User: The target is a STAS domain-containing protein from Nocardioides.

Target sequence: MQERPFTSTLDSGVLTVSGSIDEYAVMTLRNQIAAHSADYTGRVVIELSDVDYLPSVAIGVLAKAMSQARRAGGSVELVARRDTLAQRMLTVVALPYRESPDDEEPDPSGAPGAVA

Starting minibinder: PSFRDLSPRDKEIAFEFFQYLNNEAETAEQAQKKLIEIVRKYKASRKLAEIMFDFGYAWYPSEEEAERGRRELEEALQ

The predicted pose of the binder on its target:
């Protein structure tokens, strides 16, 4: 059962992921996170709100990326809007995420973001 | 196999493994050792063990190492 193909696009430091993240897509996702985070030394935000399918192996890729970035000096941050499949799955596995990709954190003015 | 379908007890077991992966594990060897430890400690069902293995798949540097880890997991489930 195939709803939409896996796609990803990078724009302004945000990697937006759409469609179904199946077993064939997980290696692509891992490679893109590594590339767009400068091998985990930089910052990348992963927008998951438009994902149709998020299996355990994909969640593991996200968790590993976050852990690896933390150790390498960068950061991988997850975004899932309220009432989405991604938000429900990330909540169930207790993986931290934001509800908005632009919570003032990339704002050059330094305006304070919402408290977690 | 879906994490959402696990019993509340099995979710807590999987969460223990996931927290180790997220906070402690740096290598495939660490991830695999913890997986086997948890499977043996709680006598994890095959379904739970497979879900936990899938969480940790990204820690393996190659398919060959992942397959070795899968075989070791099968031995632990015996």
């Amino acid at each position: 059962m195939q709803e939409r193909p896996f796609t990803s696009t990078l724009d302004s430091g945000v990697l937006t992921v759409s469609g179904s993240i199946d077993e064939y897509a997980v290696m692509t996702l891992r490679n893109q996170i590594a590339a767009h985070s400068a091998d985990y030394t930089g910052r990348v935000v992963i927008e998951l709100s438009d994902v149709d399918y998020l299996p355990s192996v994909a969640i593991g890729v996200l968790a590993k990326a976050m852990s690896q970035a933390r150790r390498a000096g960068g950061s991988v941050e997850l975004v899932a809007r309220r009432d989405t499949l991604a938000q429900r799955m990330l909540t169930v596995v207790a993986l931290p995420y934001r509800e908005s990709p632009d919570d003032e954190e990339p704002d050059p003015s330094g305006a304070p973001g919402a408290v977690a | 196999p879906s994490f959402r379908d696990l019993s509340p007890r099995d979710k807590e077991i999987a969460f223990e493994f996931f927290q180790y992966l997220n906070n402690e594990a740096e290598t495939a060897e660490q991830a695999q050792k913890k997986l086997i430890e948890i499977v043996r400690k709680y006598k994890a069902s095959r379904k739970l063990a497979e879900i936990m293995f899938d969480f940790g798949y990204a820690w393996y540097p190659s398919e060959e190492e992942a397959e070795r880890g899968r075989r070791e997991l099968e031995e632990a489930l015996q």

Advisor: Every structure and every shift in binding described here is a prediction, not a measurement.

User: The first variant pairs A25W with F55Q. Binder A25, in a loop, grazes target R71, while binder F55 in helix 3 rests on target I59. How does it fare?

Advisor: It underperforms the starting design in silico, so the start remains the incumbent. No reliable pose emerges. Losing a hydrophobic contact may hurt, but the two swaps cannot be separated here.

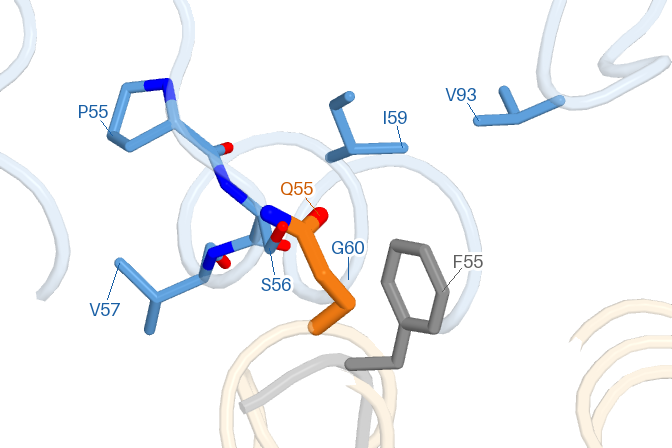
F55Q overlaid on the earlier pose near target I59 and V93, with the old side chain gray, the new one orange and target residues blue. Only one of the repeated predictions is pictured each time, with dashes for its possible hydrogen bonds; only those that persist from model to model count as bonds in the text.

User: What about A58D? This helix 3 alanine lies against target V61 and K64.

Advisor: In silico, it underperforms the incumbent, and its placement is uncertain. Despite the nearby lysine, a carboxylate may be costly to bury beside valine.

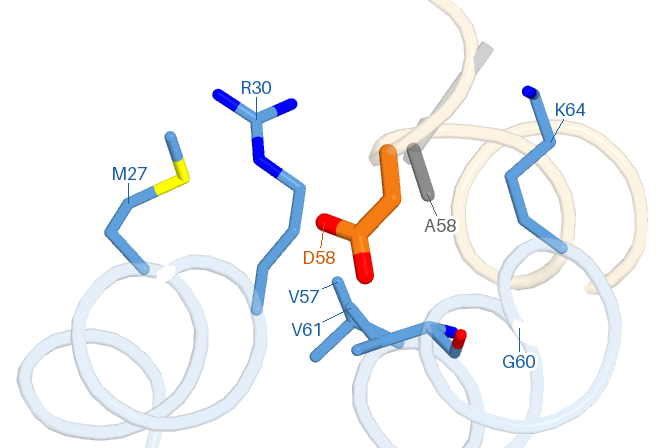
A58D overlaid on the earlier pose, near target V61 and K64.

User: Binder F18, in helix 1, only brushes target V93. What does F18Y do?

Advisor: The variant underperforms in silico, with no dependable pose. Perhaps the added hydroxyl suits these nonpolar surroundings poorly.

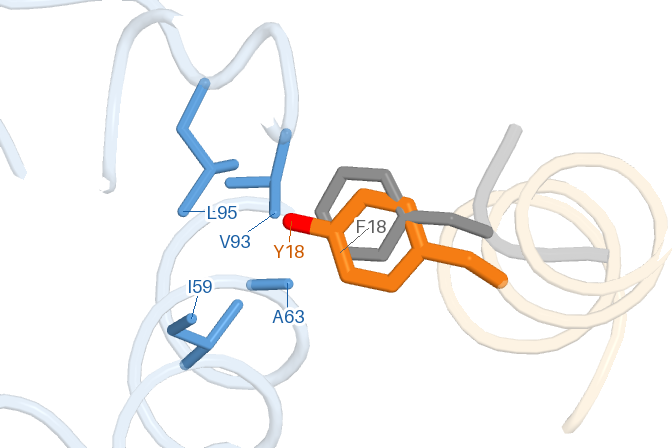
F18Y beside target I59, V93 and L95.

User: And A58Y, at the alanine touching target V61 and K64?

Advisor: Tyrosine underperforms alanine in silico. The binder cannot be placed confidently, possibly because the ring needs more room than the site offers.

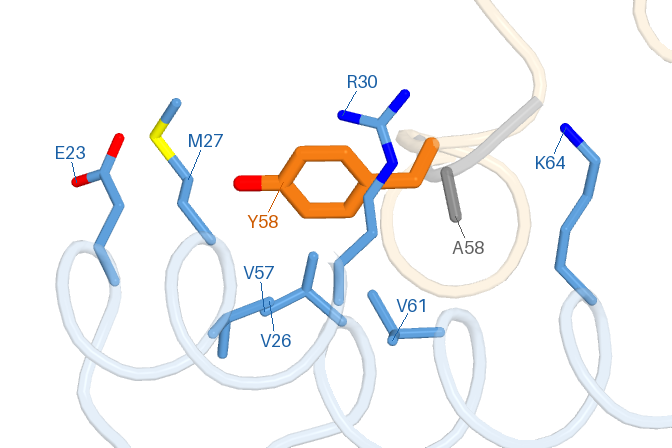
A58Y with target V57, V61 and K64.

User: Next is F55L, changing the ring that rests on target I59.

Advisor: This outperforms the incumbent by a wide margin in silico and takes its place. L55 touches target S56 and I59, and binder F18 now reaches I59 too. Leucine keeps the site hydrophobic and may let its neighbours settle closer.

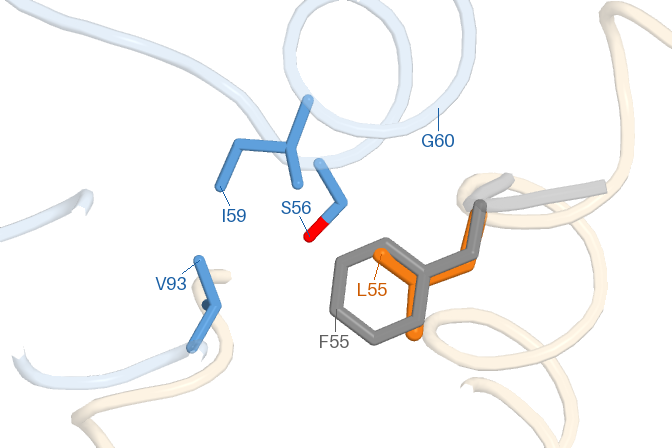
F55L near target S56 and I59.

User: How about D54G with L55P? Both helix 3 residues touch target S56, and L55 also meets target I59.

Advisor: The pair heavily underperforms in silico and yields no trustworthy pose. Glycine loosens helices and proline interrupts their hydrogen bonding, so either could disturb helix 3.

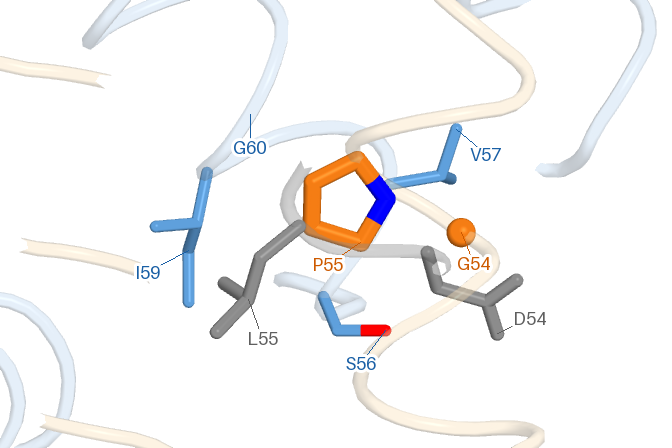
D54G and L55P beside target S56, V57 and I59.

User: Now F3V with R4E, in the binder's opening loop. F3 contacts target V92 and V93, and R4 contacts target M89.

Advisor: Together they outperform the incumbent in silico, and both carry forward. V3 keeps target V93, while E4 keeps M89 and forms a salt bridge with target R88. Binder P1 gains backbone hydrogen bonding to target S56. Offering R88 an opposite charge plausibly helps, though neither swap is tested alone.

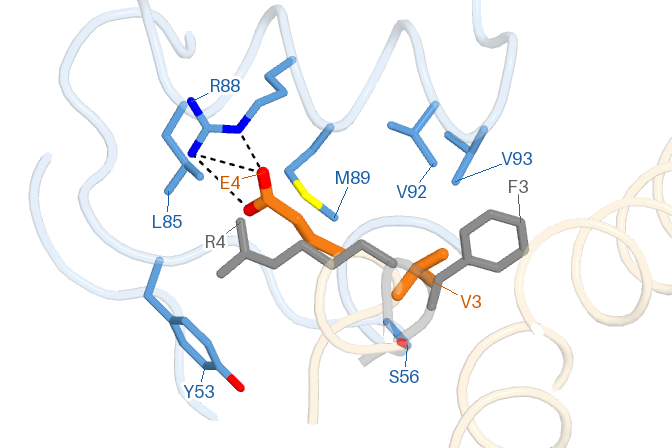
F3V and R4E with target R88, M89, V92 and V93.

User: What does A58R do, where the alanine still meets target V61 and K64?

Advisor: Arginine underperforms badly in silico, leaving the pose unresolved. Acidic, aromatic and basic replacements all fall behind alanine, which suggests that this position needs a small side chain.

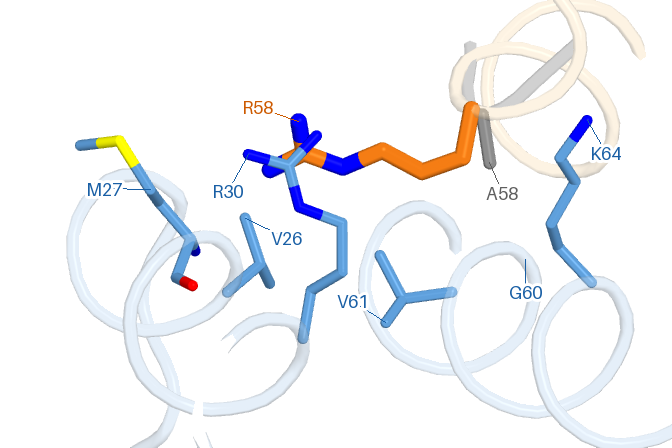
A58R near target G60, V61 and K64.

User: What happens with L55F? The leucine currently sits against target S56 and I59.

Advisor: Phenylalanine strongly outperforms it in silico, giving a new incumbent. F55 contacts target I59, G60, A63 and V93, with a backbone hydrogen bond to S56. Binder V3 gains target V92, and binder N22 gains target V93 and L95, while binder F18 loses target I59 and A63 and binder P1 loses one bond to target S56.

This reverses the earlier preference at position 55. The changed opening loop may let the ring seat differently, so the better side chain seems to depend on its background.

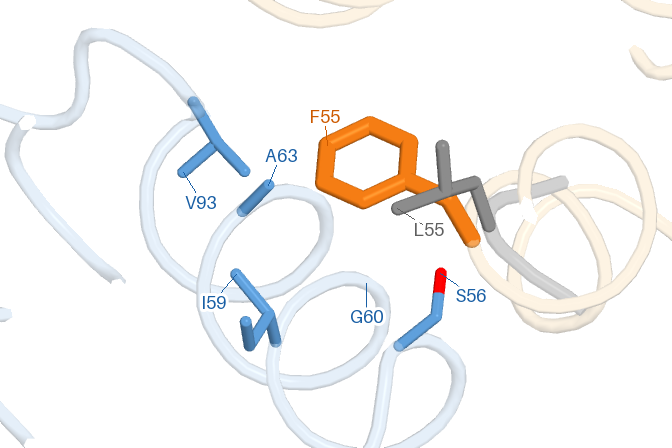
L55F among target I59, G60, A63 and V93.

User: Consider P1E with D54Y. Binder P1 shares a backbone hydrogen bond with target S56, and D54 in helix 3 leans on target V57.

Advisor: In silico, this variant underperforms by a large margin. E1 only skims target Y53 and S56. Y54 still touches V57, but binder F55 loses its backbone bond to S56. Weaker anchoring around that serine may be responsible, though either swap could be the cause.

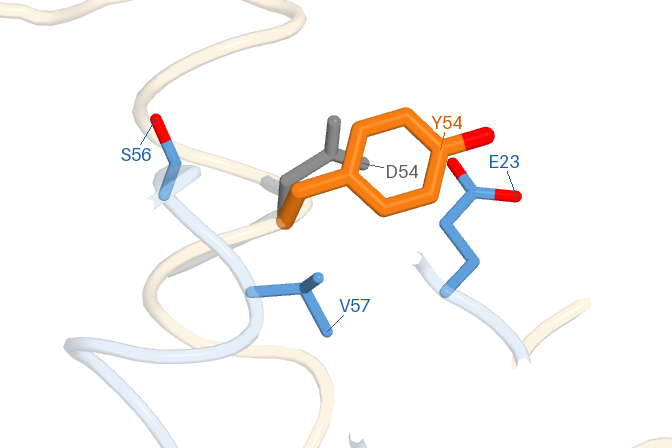
D54Y beside target E23, S56 and V57.

User: In the incumbent, binder F18 presses on target V93. How does F18L compare?

Advisor: It greatly underperforms in silico, even though L18 reaches target I59, V93 and L95. Binder F15, N22 and D54 pick up contacts too, but N22 loses its hydrogen bond to the target V93 backbone, and binder I51 and F55 lose theirs to target S56. Since tyrosine also falls short, a plain aromatic ring may be what seats the binder best.

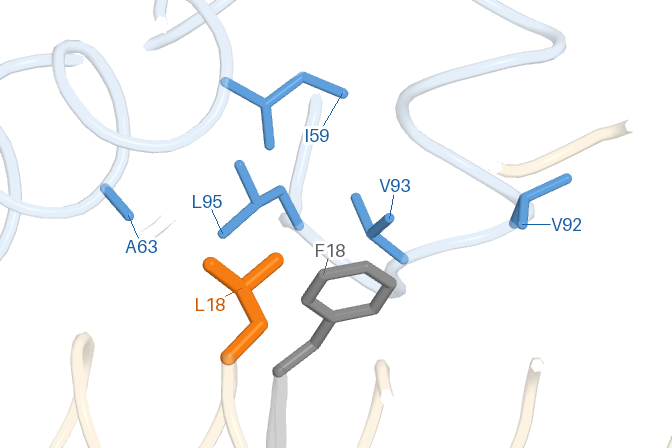
F18L with target I59, V93 and L95.

User: What about N22L? This helix 1 asparagine hydrogen bonds to the backbone of target V93, touches target L95 and makes a backbone bond to target R70.

Advisor: Leucine underperforms asparagine in silico. L22 retains L95 and R70 and adds target A63, but its side chain cannot hydrogen bond to V93. Binder F15 and F18 gain nonpolar contacts, while binder I51 and F55 lose their bonds to target S56 and F55 leaves target G60. The extra packing apparently does not repay the lost hydrogen bonds.

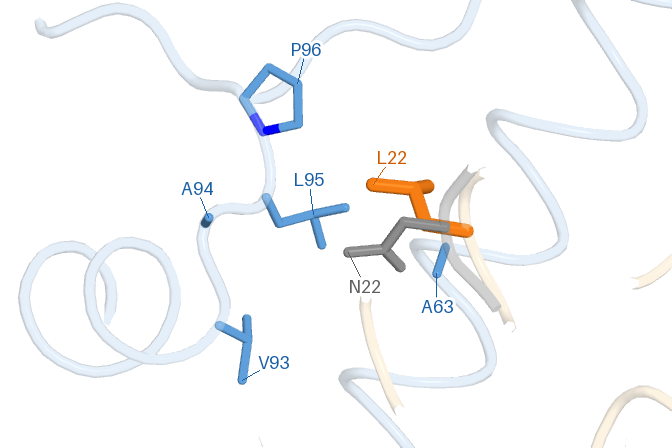
N22L near target A63, V93 and L95.

User: Another variant combines S2R and I51L. Binder S2, in the opening loop, lightly touches target M89, and I51 in helix 3 makes a backbone hydrogen bond to target S56.

Advisor: The combination sharply underperforms the incumbent in silico. R2 lies against target Y53 and L51 keeps the bond to S56, so the contacts do not explain the drop.

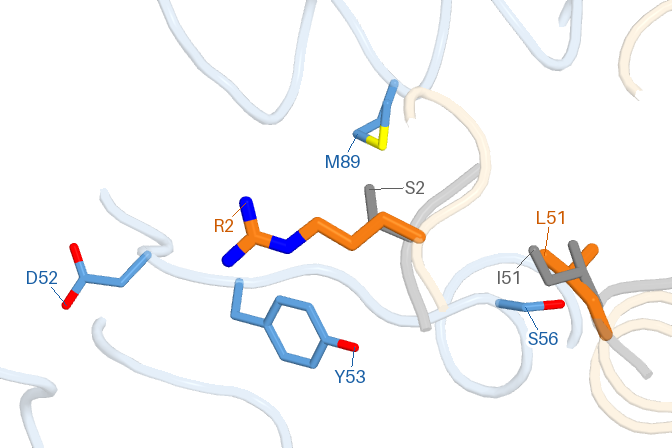
S2R and I51L with target Y53, S56 and M89.

User: How does F55Q do on its own? The ring covers target I59, G60, A63 and V93, and its backbone bonds to target S56.

Advisor: Glutamine underperforms severely in silico. Q55 keeps only I59, and binder I51 also loses its bond to S56. A flexible polar side chain probably cannot cover this hydrophobic patch as the ring does.

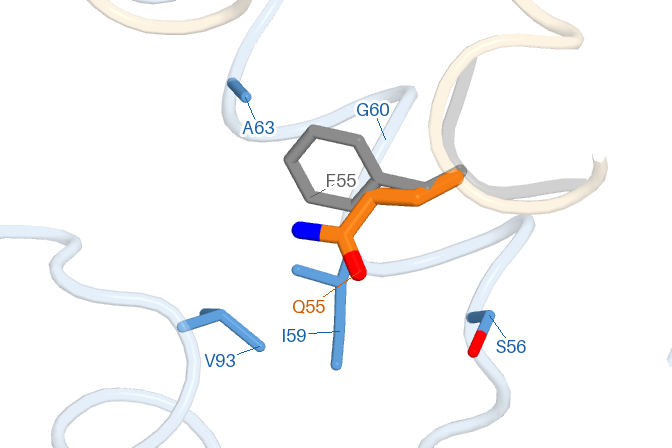
F55Q among target I59, G60, A63 and V93.

User: And E4N with Q19G? Binder E4 touches target M89 and forms the salt bridge with R88, while Q19 in helix 1 just grazes target A94.

Advisor: This pair underperforms by a long way in silico. N4 merely brushes target M89 and V92, and G19 has no consistent contact. Binder N22 lets go of target V93 and L95, and binder I51 loses its bond to target S56. The missing salt bridge, a helix loosened by glycine, or both could account for it.

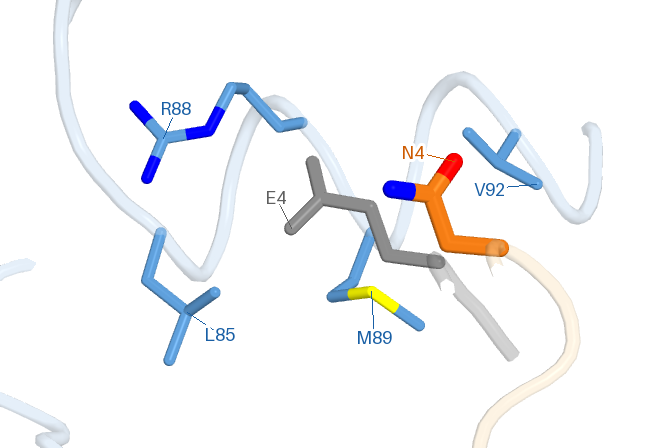
E4N near target R88, M89 and V92.

User: What about E4D, at the same glutamate beside target R88 and M89?

Advisor: It roughly matches the incumbent in silico, so E4 stays. D4 packs less against R88 but preserves the salt bridge and the M89 contact. Negative charge seems to matter more here than side-chain length.

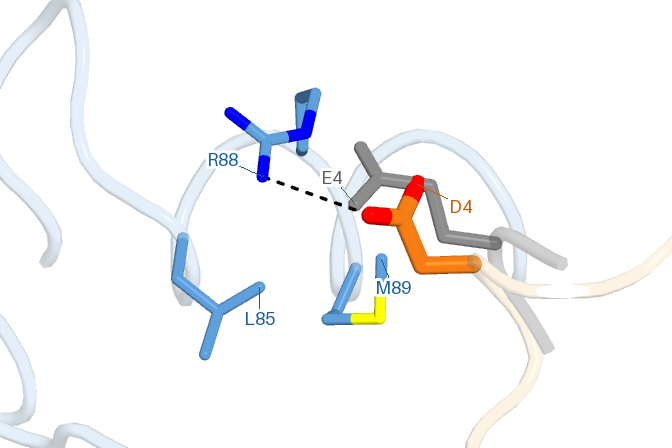
E4D beside target L85, R88 and M89.

User: Which design ranks highest overall?

Advisor: The best design is: PSVEDLSPRDKEIAFEFFQYLNNEAETAEQAQKKLIEIVRKYKASRKLAEIMFDFGYAWYPSEEEAERGRRELEEALQ

It far outperforms the start in silico and has a confidently predicted interface. Because position 55 returns to phenylalanine, it differs from the start only by F3V and R4E.

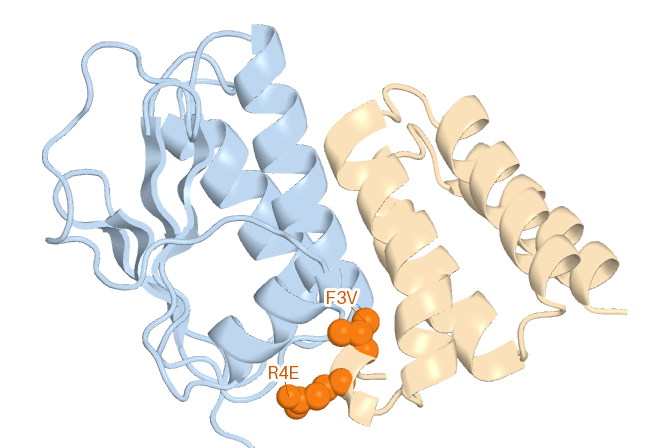
The final complex, with the target pale blue, the binder pale orange and the changed side chains V3 and E4 as orange spheres.

User: So what does this target want from a binder?

Advisor: The predictions favor hydrophobic cover for the target surface around I59, A63 and V93, bordered by specific polar contacts. On the binder, that means phenylalanine at 18 and, given the V3 and E4 loop, at 55 as well. Valine at 3 fits against target M89, V92 and V93, and either glutamate or aspartate at 4 pairs with target R88. Asparagine at 22 bonds to the target V93 backbone, and a small alanine at 58 suits target V61 and K64. Backbone bonds from binder P1, I51 and F55 to target S56 also appear worth preserving.

The predictions disfavor bulky or charged residues at 58, glutamine at 55, tyrosine or leucine at 18, and leucine at 22. Glycine or proline in the helices also looks risky, although those swaps appear only in pairs. More contacts need not mean better predicted binding, and a preference at one position can reverse when another part of the binder changes.